# Side-chain replacements in a nanobody against an ArpU family regulator

The target is an ArpU family transcriptional regulator from Bacillales, or possibly one domain of it. The site is a largely helical surface that mixes hydrophobic, polar and charged side chains.

Target sequence: MMALELDKGEQLELFPSASKEDIQEAKKRLNQYHKCQAVIAEFERRGLETLSIQQSAVYDQLKNRALDLSSAINLIIDVEVKEIIKYRYVEGNKHAVTVDHFAEMMDDRTVERKLQKGIESVAESLKIMTVK

Starting nanobody (VHH): QVQLAESGGGLVQPGGSLRLSCSASGGTFELIAMGWYRQAPGKQRELVASILWLLGDLTNYADSVKGRFTISRDNVEKRVYLEMNNLKPEDTAVYYCNALTVRSSYWGQGTQVTVSS

Predicted starting complex, target first:
Amino acid sequence: MMALELDKGEQLELFPSASKEDIQEAKKRLNQYHKCQAVIAEFERRGLETLSIQQSAVYDQLKNRALDLSSAINLIIDVEVKEIIKYRYVEGNKHAVTVDHFAEMMDDRTVERKLQKGIESVAESLKIMTVK
Amino acid sequence: QVQLAESGGGLVQPGGSLRLSCSASGGTFELIAMGWYRQAPGKQRELVASILWLLGDLTNYADSVKGRFTISRDNVEKRVYLEMNNLKPEDTAVYYCNALTVRSSYWGQGTQVTVSS
């Protein structure tokens, strides 16, 4: 599919765009990613063999959704967008802290625009992963 | 330690509706999920519905109840609800509330649901 892209400013209309609902869902999953990883890590620290059937089912759900989300983050092409998304959602920094952290290199509106672009990229990647 | 109190069971005719409620108390800030299981005589306890709080209230349903049952929560009151519509005789069972933390799984004492003419 990447071979169909002729230049950076133009893309073939072969990729479905993420809907507003897709973007809202991606943002929700991003906001909870850091805490989900903490719960996963604690289950693993306690030993997976110690989990109840119910806990194991939740662990599997968390692992699968976290893997898909981390994959979508890794697929972000723009390096600055990816780093801002990782700082915000993988390292678990709040919005204002994230904007302030990057504001010395770019203005606040540019940080916010790149955050939005990253969320849109994640939403599109998650949509492609669920379409077979 | 989490303590669970169920309510809302009873006798209902086929096609009827019931609403189960479960309240959680104790160390409830560590809760990651709640759900409902059921056990009919001679059968194993099976998942009916669950809600995972960490993923924006992600819900799961047994295939046999999809479209008829709805799980929801009230985070302020630390309650979970099971709205059961279009009940069938095969829904007859003891319904158990379940709560999960990273440390353990907790169970209520169960509430009887009977669907009969």

Numbering is sequential along each chain and follows no antibody scheme. All structures, and whether each change helps or harms binding, are computational predictions unconfirmed by measurement. Each round makes two replacements in the reference, the best design so far, which is initially the starting nanobody.

## CDR3 and CDR2 along the target helices

Round 1 changes binder Gly56 to Ile and Arg103 to Tyr. Gly56, in CDR2, grazes target Lys28 and Gln32, while Arg103, in CDR3, rests against the like-charged target Arg46. Predicted binding is essentially unchanged, and the reference stays. Tyr103 contacts Arg46 and hydrogen-bonds to target Glu42, Ile56 remains peripheral, and binder Glu30 gains a salt bridge to target Lys35. Binder Leu54 loses target Leu62, which may offset these gains.

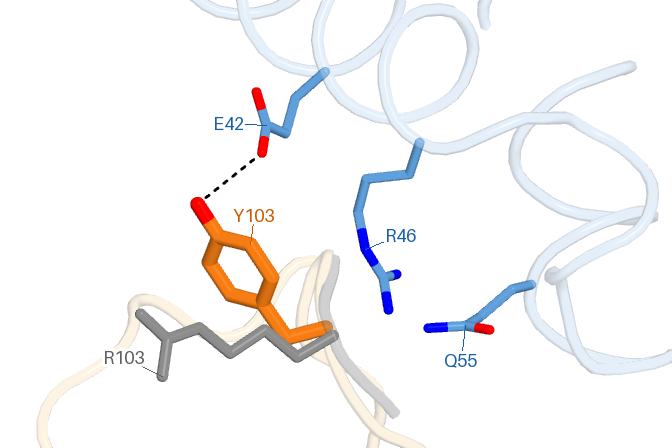
Arg103 to Tyr, with the old side chain gray, the new one orange, and target Glu42, Arg46 and Gln55 blue. Throughout, dashed lines are the polar contacts of just the one model drawn; the text follows the consensus of the predictions, so the two can differ.

Round 2 changes Leu100 to Arg and Arg103 to Ser, both in CDR3. Leu100 lies against target Gln54, Gln55 and Val58, and Arg103 against Arg46. The predicted effect is strongly negative. No reliable complex emerges, so new contacts cannot be assigned, but placing a charge against hydrophobic Val58 is a plausible cost.

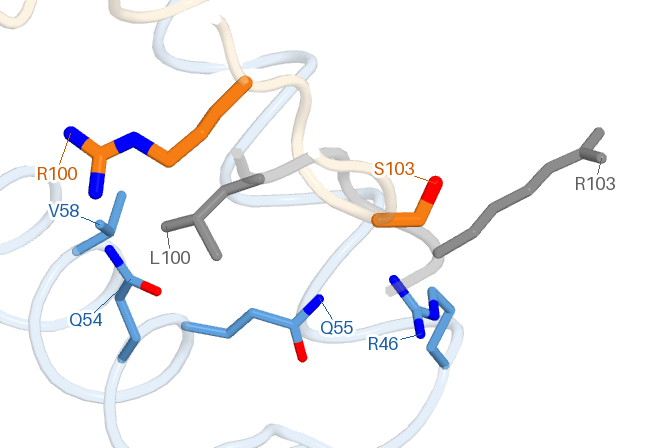
Leu100 to Arg and Arg103 to Ser, with target Arg46, Gln54, Gln55 and Val58.

In round 3, the same Leu100 goes to Phe, and binder Ser104, which skims target Gln55, goes to Arg. The variant is predicted to bind far worse. Both new residues keep their predecessors' partners, so the contacts do not explain the loss.

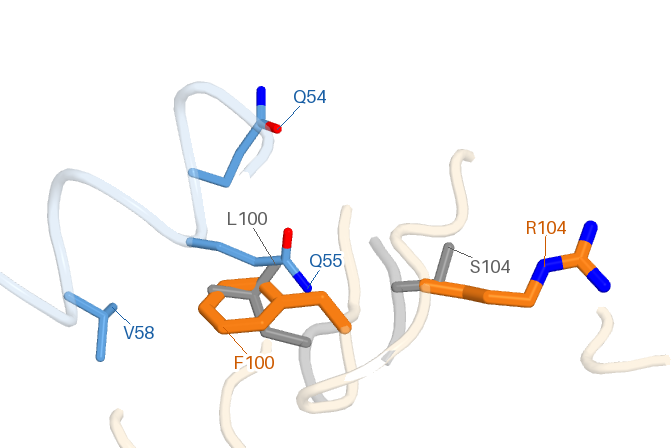
Leu100 to Phe and Ser104 to Arg beside target Gln54, Gln55 and Val58.

Round 4 pairs Leu52 to Tyr in CDR2 with Arg103 to Leu in CDR3. The original residues touch target Val58 and Arg46, respectively. Predicted binding is weaker. Tyr52 keeps Val58 and reaches target Gln61, Leu103 retains Arg46, and binder Glu30 and Trp53 gain polar contacts. Despite these additions, the ring may be too bulky for position 52.

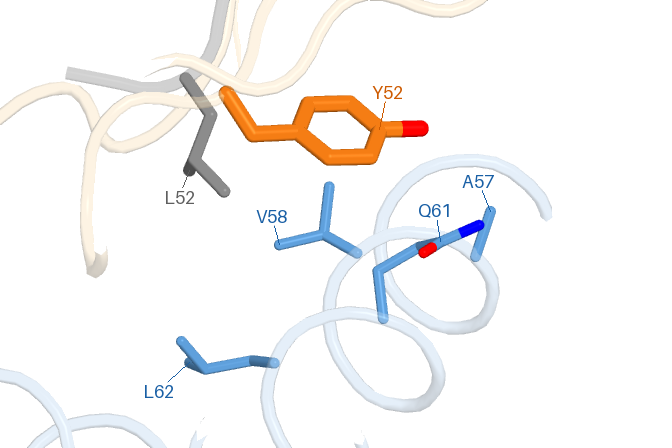
Leu52 to Tyr among target Ala57, Val58, Gln61 and Leu62.

## CDR1 opposite target Val39 and Phe43

Round 5 changes binder Ile32 to Val and Ser104 to Ala. Ile32 sits against target Val39 and Phe43, whereas Ser104 only brushes Gln55. The pair is predicted to diminish binding. Val32 scarcely reaches target Val39 and Val58, Ala104 remains marginal, and binder Leu55 loses target Leu62. The shorter valine probably leaves the hydrophobic patch less well covered.

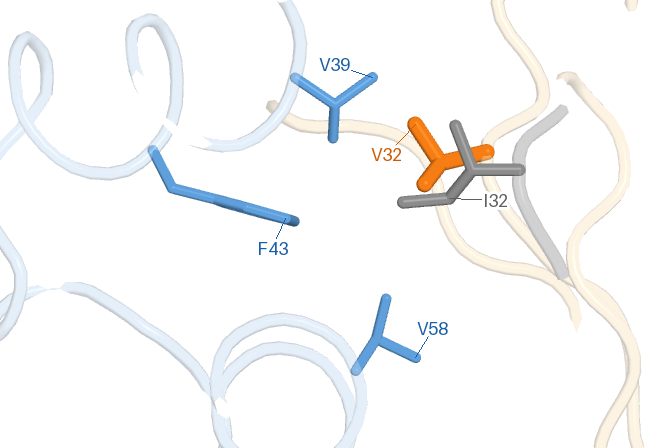
Ile32 to Val opposite target Val39, Phe43 and Val58.

Round 6 takes binder Ile32, on that same patch, to Asp, and Gly56, near target Lys28 and Gln32, to Thr. The result is far inferior by the score. The complex cannot be modelled with confidence. A likely difficulty is that a carboxylate must shed water to enter a nonpolar patch and gains little in return.

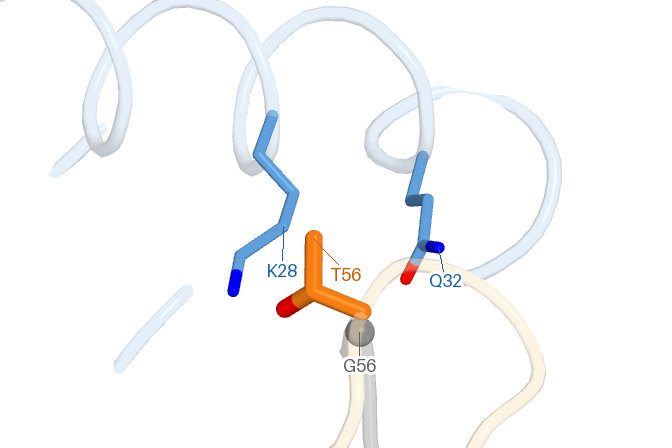
Gly56 to Thr, overlaid on the reference pose, near target Lys28 and Gln32.

Round 7 combines Ile32 to Val, again facing target Val39 and Phe43, with Leu58 to Tyr in CDR2, where the leucine touches target Arg65. The predicted effect is neutral, and neither replacement is kept. Val32 again makes only glancing contacts, but Tyr58 spans target Gln61 and Arg65, and binder Ala33 settles against target Val58. The added packing may compensate for the smaller residue at 32.

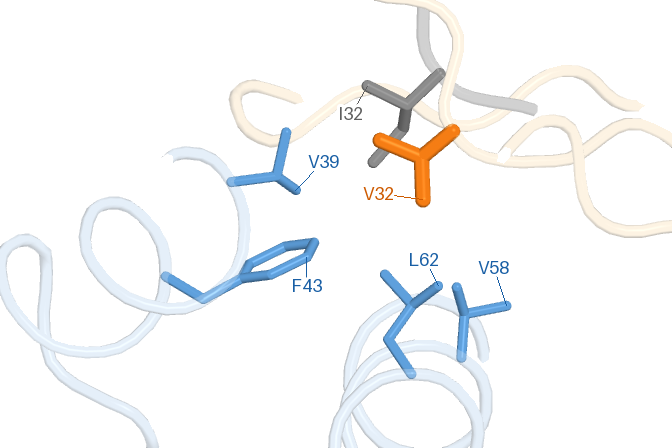
Ile32 to Val with target Val39, Phe43, Val58 and Leu62.

## CDR2 between target Gln32 and Leu62

Round 8 changes binder Leu52 to Phe and Trp53 to Phe. Leu52 contacts target Val58, and Trp53 lightly touches Gln32. This design is predicted to bind worse. Phe52 extends to target Gln61, and Phe53 makes a backbone hydrogen bond with Gln32. The resemblance to round 4 suggests that position 52 accommodates aromatic rings poorly, although neither round isolates it.

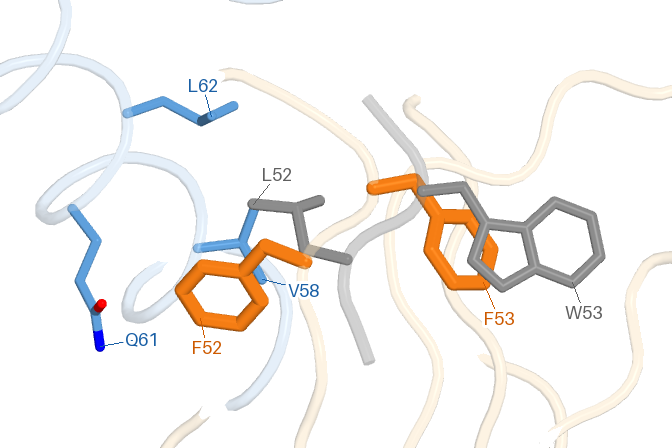
Leu52 to Phe and Trp53 to Phe, with target Val58, Gln61 and Leu62.

Round 9 makes the binder replacements Leu54 to Val and Thr101 to Ser. Leu54 lies against target Lys35, Val39 and Leu62 and has a backbone hydrogen bond with Gln32; Thr101 has one with Gln55. Predicted binding is about the same, so the reference stands. Val54 retains only Leu62, while Ser101 preserves its bond. New backbone bonds from binder Trp53 and Leu55 to target Gln32 and Arg65, respectively, may balance the losses.

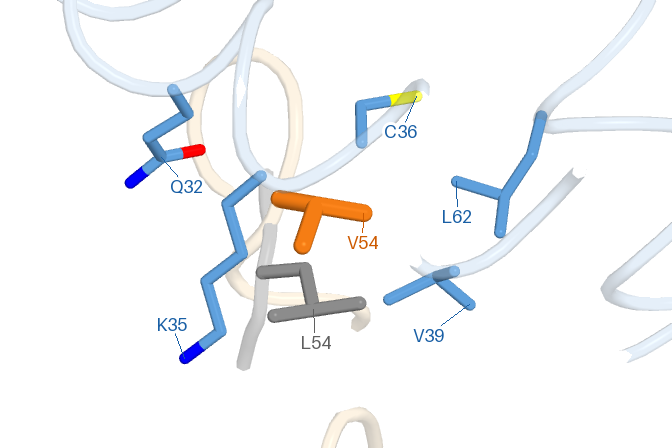
Leu54 to Val among target Gln32, Lys35, Cys36, Val39 and Leu62.

## The loops around target Val58 and Gln55

Round 10 changes binder Ile32 to Phe and Leu58 to Ile. The former touches target Val39 and Phe43, the latter Arg65. Predicted binding is stronger, and the variant becomes the reference. Phe32 bridges target Val39, Phe43 and Val58, Ile58 keeps Arg65, and binder Trp53 gains a backbone hydrogen bond with target Gln32. Fuller coverage of the hydrophobic patch is a plausible reason, though Ile58 may contribute.

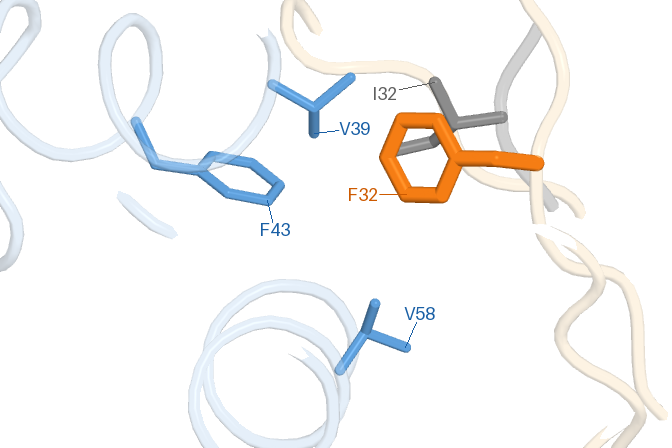
Ile32 to Phe opposite target Val39, Phe43 and Val58.

Round 11 alters adjacent CDR1 residues: Phe32, on that patch, to Asp, and Ala33, just within reach of target Val58, to Val. The predicted effect is large and negative. Asp32 trades the hydrophobic contacts for a salt bridge with target Lys35, Val33 meets Val58, and framework Trp107 loses target Gln54. The ion pair apparently cannot replace the nonpolar packing.

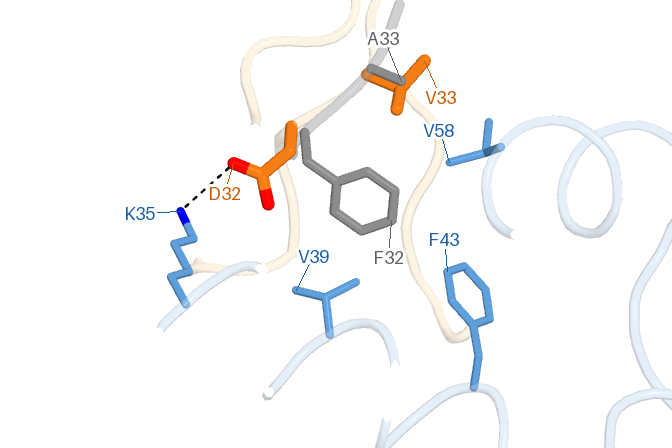
Phe32 to Asp and Ala33 to Val, with target Lys35, Val39, Phe43 and Val58.

Round 12 changes binder Ala33 to Gln and Leu100 to Asn. Ala33 grazes target Val58, while Leu100 covers Gln54, Gln55 and Val58. Predicted binding is much weaker, and no dependable pose is obtained. Two polar amides beside Val58 may lack the hydrogen-bond partners needed to pay for their burial.

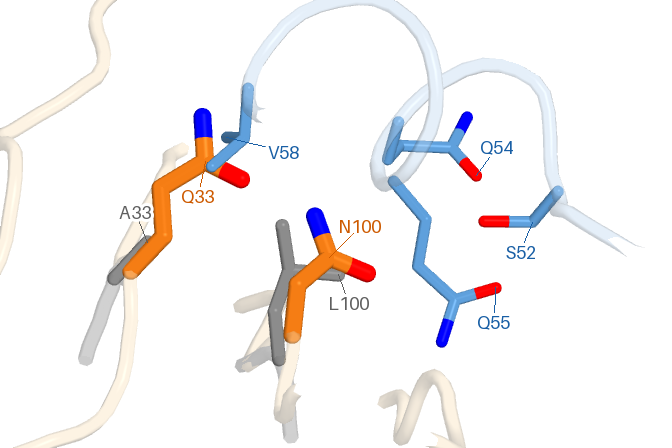
Leu100 to Asn and Ala33 to Gln, overlaid on the reference pose, with target Ser52, Gln54, Gln55 and Val58.

In round 13, binder Phe29 goes to Leu and Ser104 to Leu. The originals make only slight contact with target Lys35 and Gln55, respectively. The variant is comparable by the score and is not carried forward. Both leucines stay on the fringe, probably burying too little surface to matter.

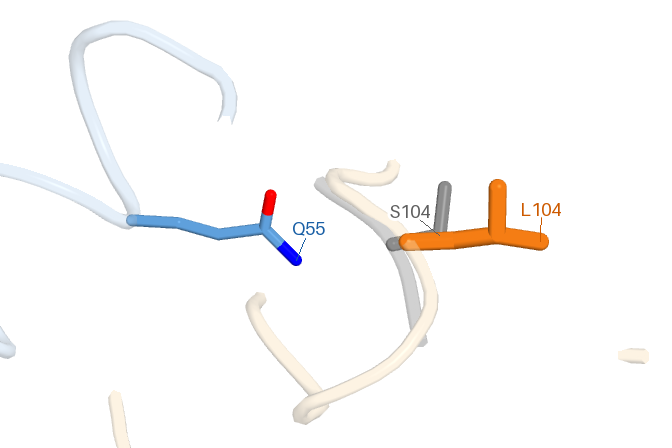
Ser104 to Leu beside target Gln55.

## CDR2 near target Arg65 and CDR3 near target Arg46

Round 14 changes binder Leu55 to Ile and Thr101 to Asp. In the reference, Leu55 sits among target Arg29, Tyr33, Cys36, Arg65 and Ala66, with backbone hydrogen bonds to Gln32 and Arg65; Thr101 has a backbone bond to Gln55. The pair is predicted to boost binding and enters the reference. Ile55 gives up Tyr33 and the Gln32 bond but reaches target Leu69, and Asp101 keeps the Gln55 bond. Binder Glu30, Leu54 and Ser105 gain contacts with target Lys35, Cys36 and Gln54, respectively. The beta-branched isoleucine may seat CDR2 better, although Asp101 could also help.

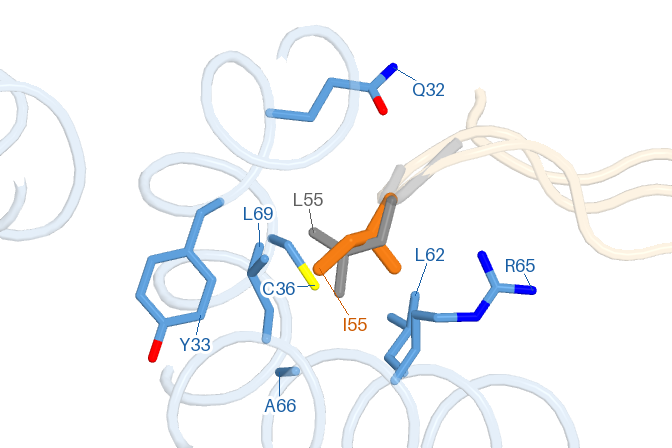
Leu55 to Ile among target Tyr33, Cys36, Arg65, Ala66 and Leu69.

Round 15 takes binder Trp53, backbone-bonded to target Gln32, to Leu, and Ile55, in the pocket just described, to Leu. The design is predicted to bind far worse. Leu53 has no persistent target contact, and Leu55 touches target Cys36, Leu62 and Arg65 without the backbone bond. Binder Leu54 and Ile58 also lose contacts, suggesting that the whole loop is less well seated.

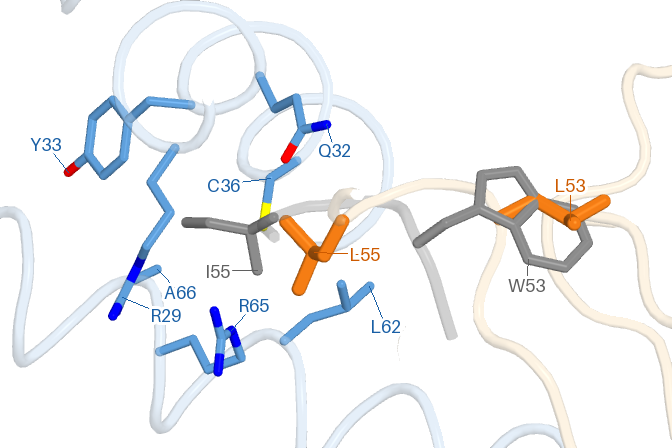
Ile55 to Leu and Trp53 to Leu, with target Arg29, Gln32, Cys36, Leu62 and Arg65.

Round 16 changes Asp101 to Glu and Arg103 to Gln in CDR3. Asp101 has its backbone bond with target Gln55, and Arg103 lies near the positive target Arg46. Predicted binding hardly moves, and the reference is retained. Both new residues touch the target only lightly, and the backbone bond of binder Val102 shifts from Gln55 to Arg46. Any relief of charge repulsion may be cancelled by lost hydrogen bonds.

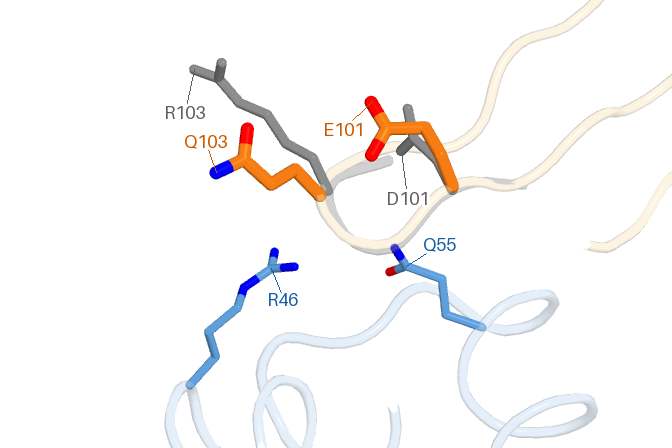
Arg103 to Gln and Asp101 to Glu near target Arg46 and Gln55.

Round 17 changes Leu52 to Val and Asp57 to Glu in CDR2. Leu52 contacts target Val58 and Leu62, and Asp57 forms a salt bridge with target Lys28. The predicted effect is positive, and both replacements join the reference. Val52 keeps only Val58, while Glu57 exchanges the salt bridge for a backbone hydrogen bond with target Arg65. Binder Val102 gains a backbone bond with target Arg46, and Ile55 loses target Leu69. A smaller residue at 52 may let the loop settle, consistent with the aromatic results there, but its share cannot be separated from that of Glu57.

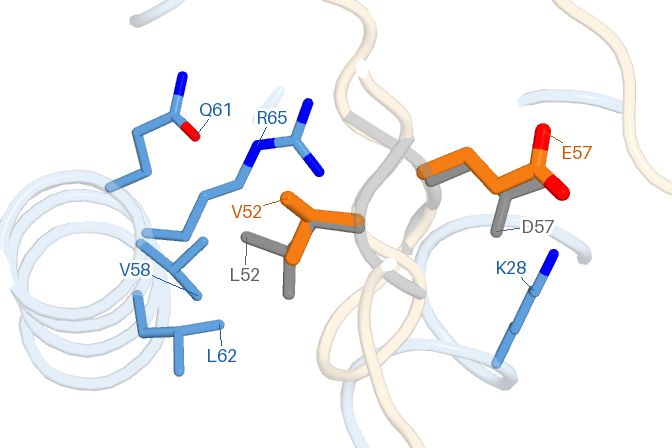
Leu52 to Val and Asp57 to Glu, with target Lys28, Val58, Leu62 and Arg65.

Round 18 changes binder Ile55 to Leu and Ile58 to Leu. Ile55 touches target Arg29, Cys36 and Arg65, and Ile58 touches Gln61 and Arg65. The variant is inferior by the score. Leu58 keeps the same partners, and Leu55 even adds target Gln32, Tyr33 and Ala66. The contacts do not account for the decline; a loop preference for beta-branched residues is one possibility.

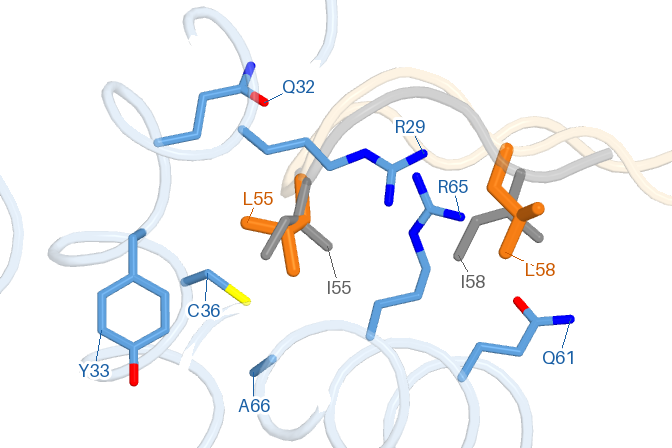
Ile55 to Leu and Ile58 to Leu, with target Arg29, Tyr33, Cys36, Gln61 and Arg65.

## The interface as a whole

The best design overall is that of round 17, predicted to bind far better than the start and with a confidently modelled interface. It carries Ile32 to Phe, Leu52 to Val, Leu55 to Ile, Asp57 to Glu, Leu58 to Ile and Thr101 to Asp.

Final nanobody: QVQLAESGGGLVQPGGSLRLSCSASGGTFELFAMGWYRQAPGKQRELVASIVWLIGEITNYADSVKGRFTISRDNVEKRVYLEMNNLKPEDTAVYYCNALDVRSSYWGQGTQVTVSS

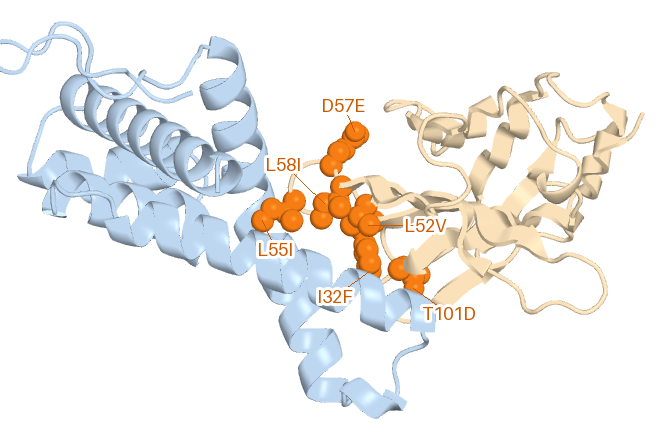
The final complex, with the target pale blue, the binder pale orange and side chains that differ from the start as orange spheres.

Because replacements come in pairs, preferences at single positions are inferences. The predictions favor a hydrophobic centre over target Val39, Phe43 and Val58, with a large nonpolar residue such as Phe at binder position 32, a compact aliphatic one at 52, and Leu100 and Val102 retained. In CDR2 they favor keeping Trp53, an aliphatic residue at 54, and isoleucines at 55 and 58 against target Arg65. Around this centre, the model places backbone hydrogen bonds to target Gln32, Arg46 and Arg65, a salt bridge from binder Glu30 to target Lys35, and framework Tyr37 and Trp107 against target Gln54. Acidic residues are accommodated at binder positions 57 and 101, while replacements at 29, 56, 103 and 104 bring no evident gain.

The predictions disfavor Asp at binder position 32, aromatic rings at 52, and charged, polar or aromatic substitutes for Leu100. Enlarging Ala33 is also suspect, although it appears only alongside other doubtful replacements. Overall, they favor nonpolar side chains of suitable size and shape over simply adding contacts.